The starting design was a 77-residue helical minibinder, modelled against a bacterial L-2-amino-thiazoline-4-carboxylic acid hydrolase.

Target sequence: MKKFSKRKTNYTTEGQENLAKSALISQTRTNPYTWKFDYIKGKNNNEYTAIFKTCGICKLMNELNLTEYIPALCSLDYVMAEMNNTTFTREYTLASGGPYCDCHYNHRN

Starting binder sequence: MTFEELKKVAEKVFSDYAKDKDDPKKLKQLVYVIMLMVLAQIFGNDDPMTAYATAKDEEEREELEEFMEKQFEKYLQ

Predicted complex (target, then binder):
């Protein structure tokens, strides 16, 4: 089953360049329902880090009165990464009062 | 992933929130929120999320939901 085809293409030189461009573009968005993030290149094309400074989905869920489900939604990042054969780790989330969401990806091939 | 597979993932992820399992409107909203998150990751675009959050009534929201389902099936199977 094809899982996250864009994440699979992320793990090429071009894919990493596109992530870096997307991170820069994210800083220019004024929409309150957006993710602003920084891109950090890993040791090779199979790994990178995204540091999220804002979480658009958290804002949406709060407005829909779904605040209590935000931790469950955040846990979905692990499920989606596993479906794409990618090890995902994170120490902080904005949802839990952390300074950012530090999303670390390592594609296992 | 099909839209039906997304529904099963949503149910699995939220299964520990038993008090809301019997609220079909809330479960429906959670499914579309997950779909918005996935589409935003794939396309690097938050326009669907903005449209969903600012829909003026339930009819407009339902039209957006149908559009998003088509995009999800098109790009995620």
């Amino acid at each position: 089953m094809k899982k996250f085809s864009k994440r699979k293409t992320n793990y090429t030189t071009e894919g990493q360049e596109n992530l870096a461009k997307s991170a820069l573009i994210s800083q220019t968005r004024t929409n309150p329902y957006t993710w602003k993030f920084d891109y950090i290149k890993g040791k090779n094309n199979n790994e990178y880090t995204a540091i999220f400074k804002t979480c658009g989905i958290c804002k949406l869920m709060n407005e829909l009165n779904l605040t209590e489900y935000i931790p469950a939604l955040c846990s979905l990042d692990y499920v989606m990464a596993e479906m794409n054969n990618t090890t995902f780790t994170r120490e902080y989330t904005l949802a839990s009062g952390g300074p950012y969401c530090d999303c670390h990806y390592n594609h296992r091939n | 992933m099909t839209f039906e597979e997304l529904k099963k993932v949503a149910e699995k992820v939220f299964s520990d929130y038993a008090k809301d399992k019997d609220d079909p409107k809330k479960l429906k909203q959670l499914v579309y929120v997950i779909m918005l998150m996935v589409l935003a990751q794939i396309f690097g675009n938050d326009d669907p999320m903005t449209a969903y959050a600012t829909a003026k009534d339930e009819e407009e929201r339902e039209e957006l939901e149908e559009f998003m389902e088509k995009q999800f099936e098109k790009y995620l199977q």

The binder's first two helices lay across a largely hydrophobic surface formed by target I57, M61, L66, Y69, A72, L73 and L76. Its third helix met the target loop carrying N31, Y33 and W35. Every effect described here rests on a computed assessment of a predicted structure, and neither was measured. Mutations always refer to the binder, and the target's residues are marked as such.

The first candidate combined M37->K, I42->F and Q77->N. In helix 2, M37 had packed against target W35, L73 and L76, and I42 against target K6, while the terminal Q77 grazed target K2. Introduced into the starting design, the mutations produced a gain in predicted binding, and this became the current lead. K37 formed a salt bridge with target D77 while lying along target I57, L73 and L76. F42 settled on target M80, and N77 brushed target K3. Lysine plausibly suited its site by offering both a greasy stem and a charged tip, though the gain belonged to the whole set.

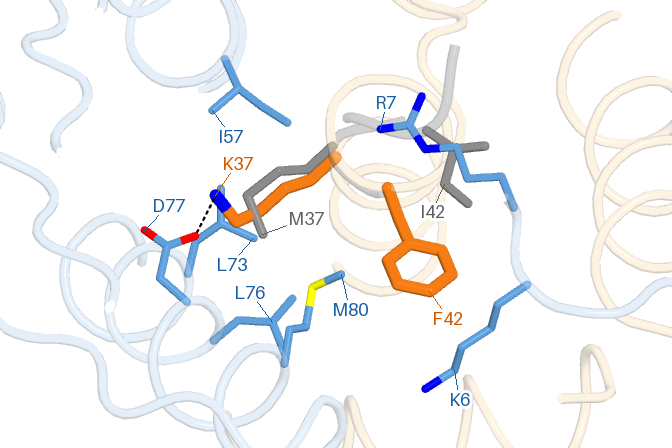
M37->K and I42->F near target K6, I57, L73, L76, D77 and M80, with old side chains gray, new ones orange and target residues blue. Here and below, any dashes link polar atoms that lie close in one sampled model; the text counts only contacts that most of the models share.

Next came K21->L, I34->A and D46->E. The loop residue K21 had no regular partner, I34 rested on target L76, and D46 in helix 3 only skimmed target R29 and T34. With these adopted, the current lead was predicted to be outperformed, so all three were carried forward. L21 reached target Y69, A34 kept only a light touch on the target, and E46 made a salt bridge with target R29 and a hydrogen bond to target T34. Glutamate's extra carbon may have brought its charge within reach.

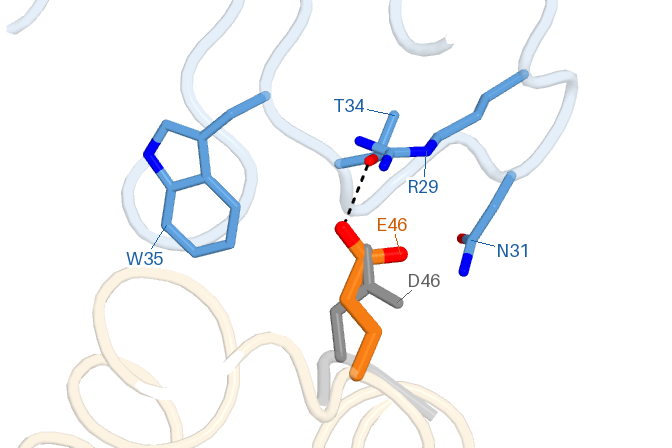
D46->E beside target R29, N31, T34 and W35.

K26->R altered a helix 2 lysine that leaned on target Y69. With it in place, predicted binding stayed level, and the lead was unchanged. The arginine leaned on target L66 instead, apparently trading one packing contact for a comparable one.

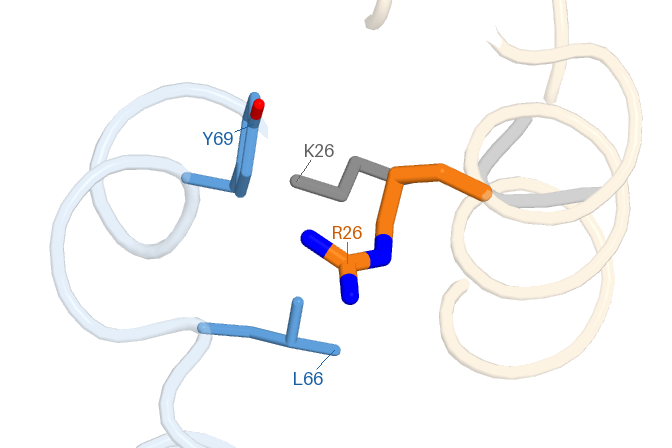
K26->R with target L66 and Y69.

T50->I replaced a helix 3 threonine that hydrogen-bonded to target N31. On assessment, the candidate performed like the current lead in the predictions and was not kept. Isoleucine packed against the same asparagine, while binder Y52 lost touch with target L64. The hydrogen bond seemed dispensable here.

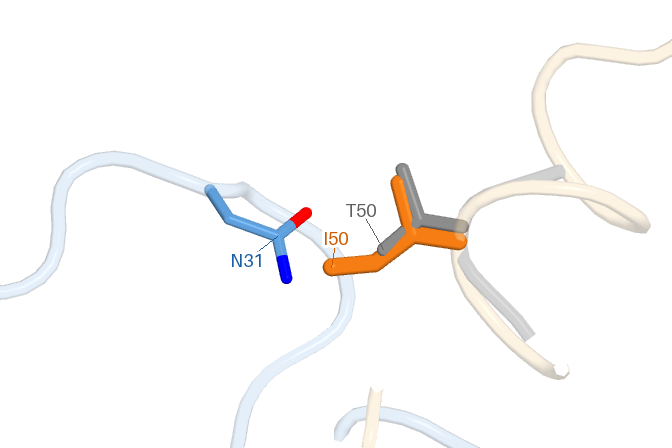
T50->I next to target N31.

D23->S changed a loop residue with no lasting target contact. Introduced into the current lead, it produced a gain in predicted binding and was retained. Serine made no contact either, but distant ones appeared: binder M1 formed a backbone hydrogen bond with target F4, binder T2 packed on target M1, and binder L6 on target F4. The binder's N-terminus now held the target's, although local contacts did not explain why.

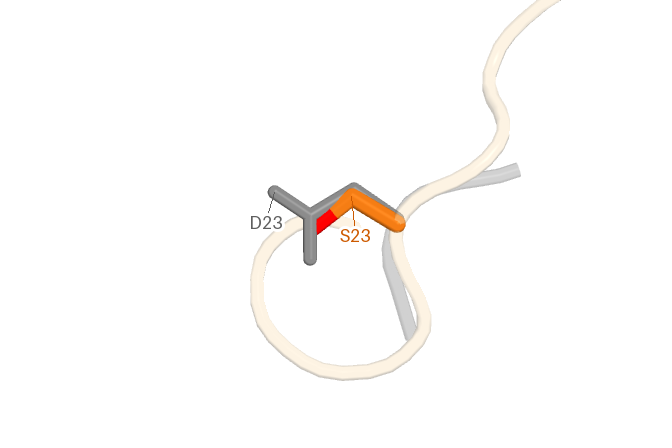
D23->S, with no target residue near enough to draw.

Another candidate carried F3->Q, F42->M and F43->K. F3 had grazed target K2 and F4, F42 had packed on target M80 with a backbone hydrogen bond to target R7, and F43 had rested on target F4. Against this set, the current lead remained the better predicted binder. Q3 found no partner, M42 and K43 both lay against target R7, and the N-terminal contacts vanished. Lost aromatic packing and repulsion between K43 and that arginine were both plausible causes.

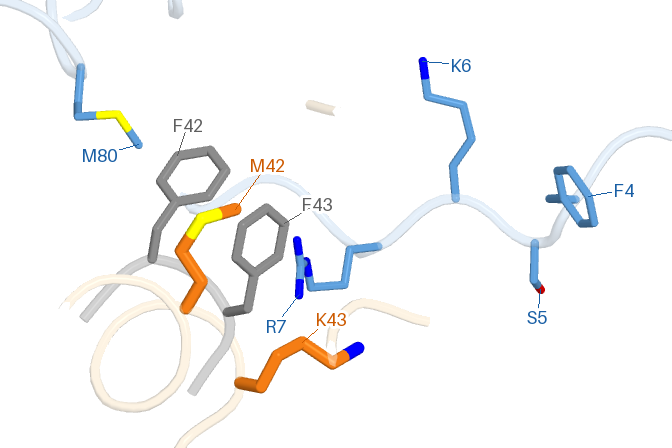
F42->M and F43->K near target F4, R7 and M80.

K25->I, K26->R and T50->I were tried together. K25 had no steady partner, K26 now rested on target L66, and T50 bonded to target N31. With these in place, predicted binding fell. I25 stayed unengaged, R26 kept target L66 and I50 packed on target N31, but the N-terminal contacts disappeared. Two of these mutations had been neutral in an earlier lead, yet that was not enough to blame the third.

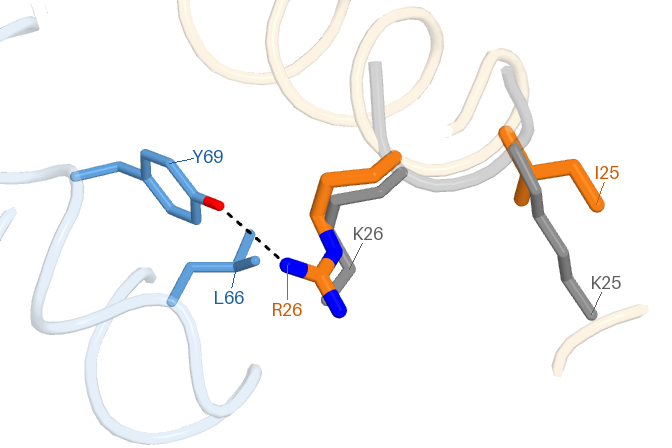
K26->R and K25->I with target L66 and Y69.

Y52->L replaced a helix 3 tyrosine lying against target L60 and L64. When assessed, the candidate underperformed the current lead by a wide predicted margin. It could not be placed on the target with confidence, so its contacts were unknown. Leucine is hydrophobic too, which suggested that the tyrosine's reach or broad ring mattered.

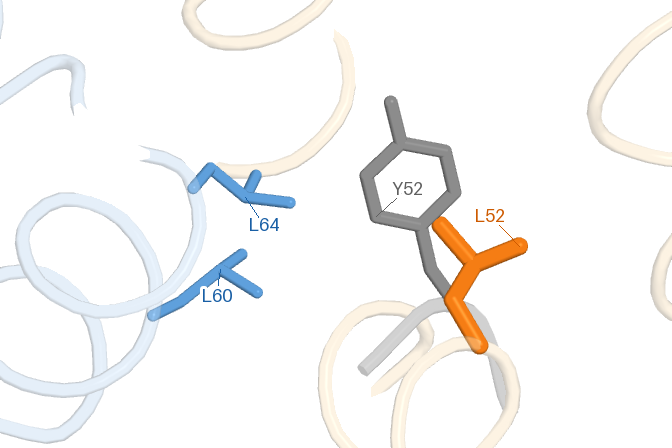
Y52->L laid onto the earlier design's pose, beside target L60 and L64.

The next set was Q41->E, F43->L and N77->L. Q41 had packed on target W35 and F43 on target F4, while N77 touched target S5 and shared a backbone hydrogen bond with target K3. Introduced into the current lead, they produced a large loss in predicted binding. E41 only skimmed target W35, L43 had no regular partner, and L77 merely brushed target R7. A looser hold on the target's N-terminal segment probably contributed.

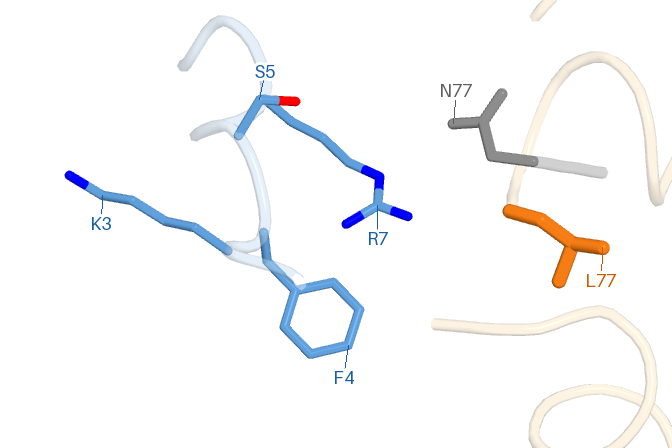
N77->L near target K3, F4, S5 and R7.

F14->N, E46->M and A53->Q spanned helices 1 and 3. F14 had nestled against target Y69, A72 and L73, E46 had bonded to target R29 and T34, and A53 had sat on target Y33. In this comparison, the current lead was predicted to be much the better binder. The pose shifted, N14 and Q53 lacked steady contacts, and M46 only grazed target W35. Removing a hydrophobic anchor and a salt bridge together likely unseated the binder.

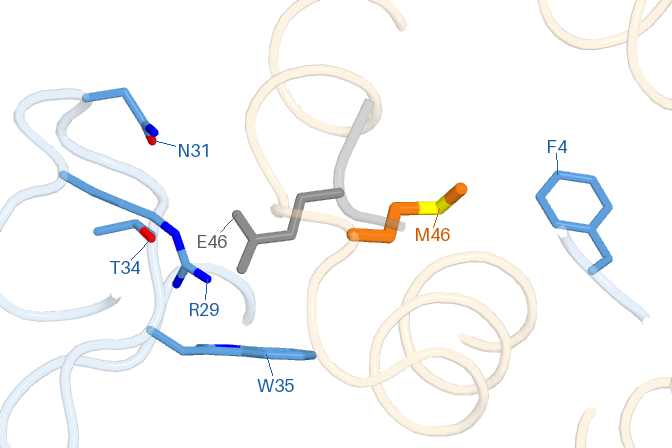
E46->M with target R29, N31, T34 and W35.

V9->L, Q29->S and F42->E followed. V9 had packed on target V79 and M83, Q29 on target L66, and F42 on target M80. With these in place, predicted binding fell sharply. L9 met target L76 and V79, S29 lost contact, and E42 stayed on target M80 without the backbone bond to target R7. The N-terminal contacts also went. A carboxylate against methionine was probably a poor match, though it was not tested alone.

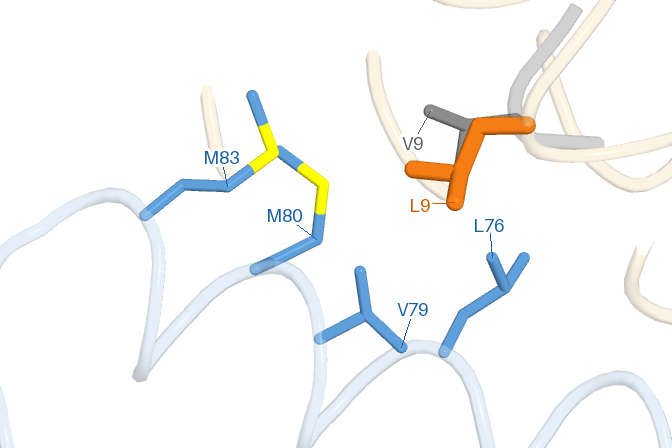
V9->L among target L76, V79, M80 and M83.

K26->R was then tried alone in the lead containing S23, where the lysine rested on target L66. On assessment, it underperformed the current lead in the predictions. Arginine kept that contact and binder L21 gained one with target Y69, but the N-terminal contacts were lost. The earlier lead, which tolerated this mutation, had lacked them anyway, so its cost may have depended on the background.

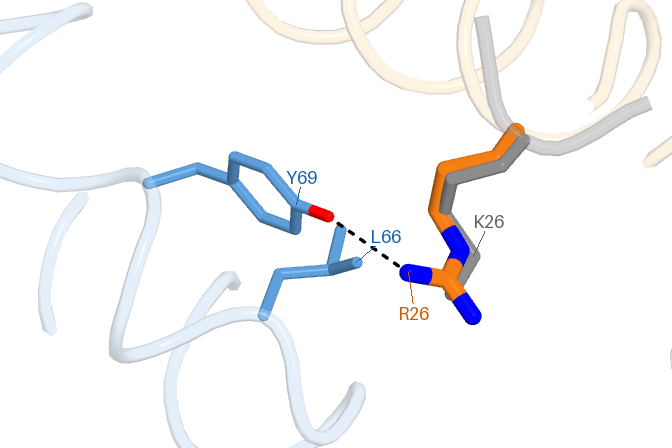
K26->R alongside target L66 and Y69.

L76->Y changed the binder's penultimate residue, which packed against target K2 and F4. Introduced into the current lead, it produced a loss in predicted binding. Tyrosine lay on target K3 instead, and added packing by binder V38 and M49 did not compensate. The ring seemingly could not reproduce leucine's fit.

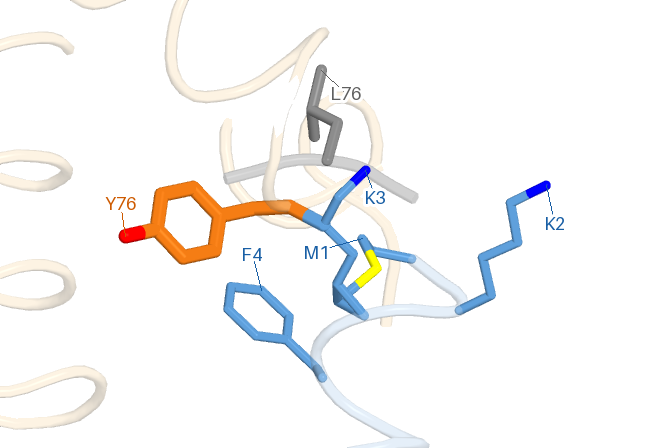
L76->Y beside target M1, K2, K3 and F4.

Another candidate joined L6->M, Q29->S and Q41->M. L6 had packed on target F4 and M80, Q29 on target L66, and Q41 on target W35. Set against it, the current lead stayed the better predicted binder. M41 kept target W35 and added target F52, but M6 only brushed target M80 and S29 had no partner. The lost packing presumably outweighed the new contact.

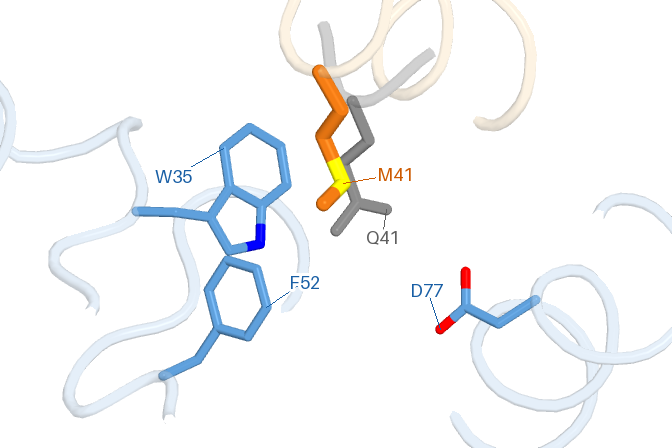
Q41->M near target W35, F52 and D77.

E4->M, K37->M and L76->H came next. E4 had touched target M1, K37 had paired with target D77, and binder L76 had packed on target K2 and F4. With these in place, predicted binding dropped steeply. M4 and H76 made no steady contacts, while M37 packed on target W35, I57, L73 and L76 without a salt bridge. The result was consistent with a role for that charge pair, but did not isolate it.

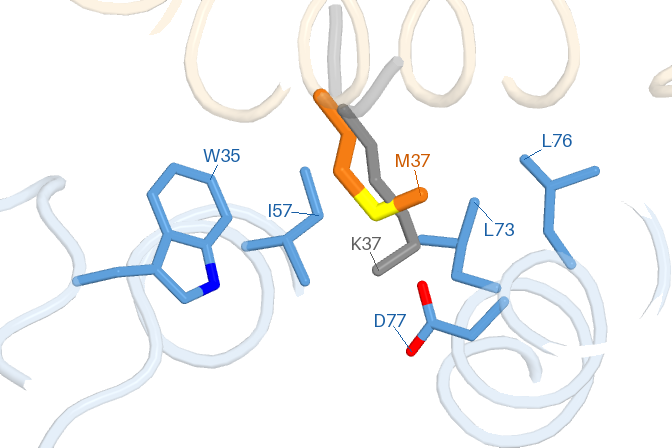
K37->M with target W35, I57, L73, L76 and D77.

A53->R lengthened a helix 3 residue that sat against target Y33. When assessed, it greatly underperformed the current lead in the predictions. Arginine kept target Y33, reached target L60 and formed a salt bridge with target E63. However, binder Y52 lost target L60, and binder M1 and L6 released target F4. The long side chain may have crowded its neighbor, costing more than the salt bridge supplied.

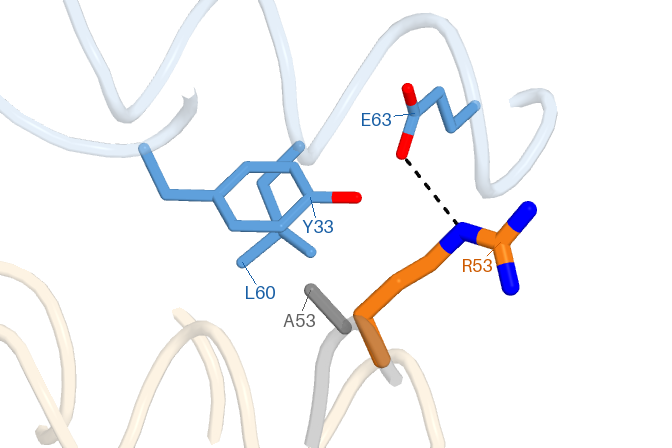
A53->R among target Y33, L60 and E63.

E4->M, F14->Y and Q41->Y were also combined. E4 had rested on target M1, F14 on target Y69, A72 and L73, and Q41 on target W35. Introduced into the current lead, they produced a large loss in predicted binding. M4 lost contact, Y14 no longer packed on target Y69, and Y41 left target W35 to hydrogen-bond with target Y105. The N-terminal contacts disappeared too. Position 14's hydrophobic surroundings may have disfavored a hydroxyl, though the three effects could not be separated.

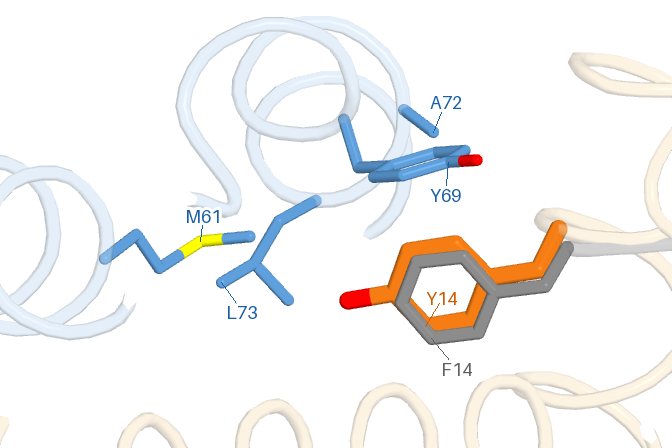
F14->Y with target M61, Y69, A72 and L73.

L76->K put a charge where leucine had packed on target K2 and F4. The current lead again proved the better predicted binder. Lysine found no steady partner, and binder L6 lost target F4. As with tyrosine and histidine here, the likely problem was a failure to replace leucine's compact, nonpolar packing.

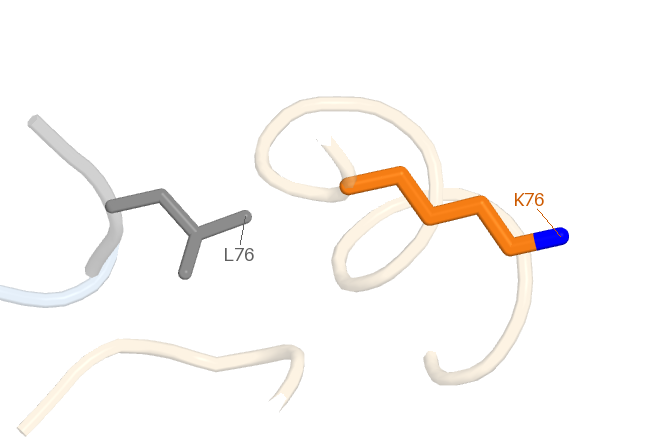
L76->K, with the old binder laid onto the new pose and no target residue near enough to draw.

The best design overall carried K21->L, D23->S, I34->A, M37->K, I42->F, D46->E and Q77->N. It was predicted to bind far better than the start, with a confidently modelled interface.

Final binder sequence: MTFEELKKVAEKVFSDYAKDLDSPKKLKQLVYVAMLKVLAQFFGNEDPMTAYATAKDEEEREELEEFMEKQFEKYLN

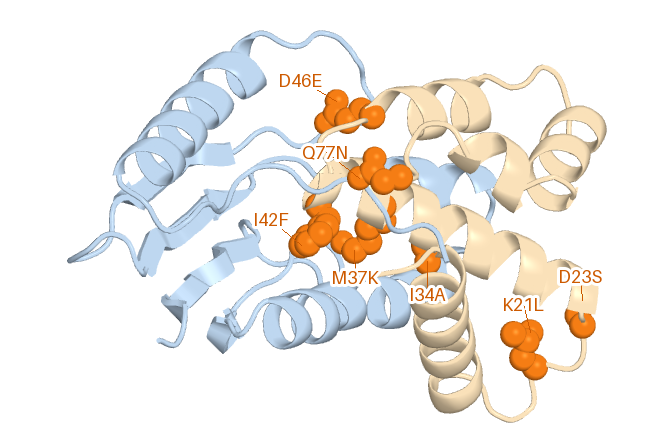
The whole final complex, with the target pale blue, the binder pale orange and side chains that differ from the start as orange spheres.

For this target, the predictions favored a hydrophobic center, with binder F14, Y17, L30 and V33 covering the helical surface from target I57 to L73. They also favored lysine at binder position 37 for target D77, glutamate at 46 for target R29, and phenylalanines at 42 and 43 for target M80 and F4, although these were only tested in combinations. Single mutations gave firmer support to tyrosine at binder position 52, a small residue at 53, leucine at 76 and serine over aspartate at 23. The changes to avoid were shrinking Y52, placing a long side chain beside it, and loosening either binder terminus from the target's N-terminal segment. New contacts, even a salt bridge, did not ensure better predicted binding when existing packing was lost.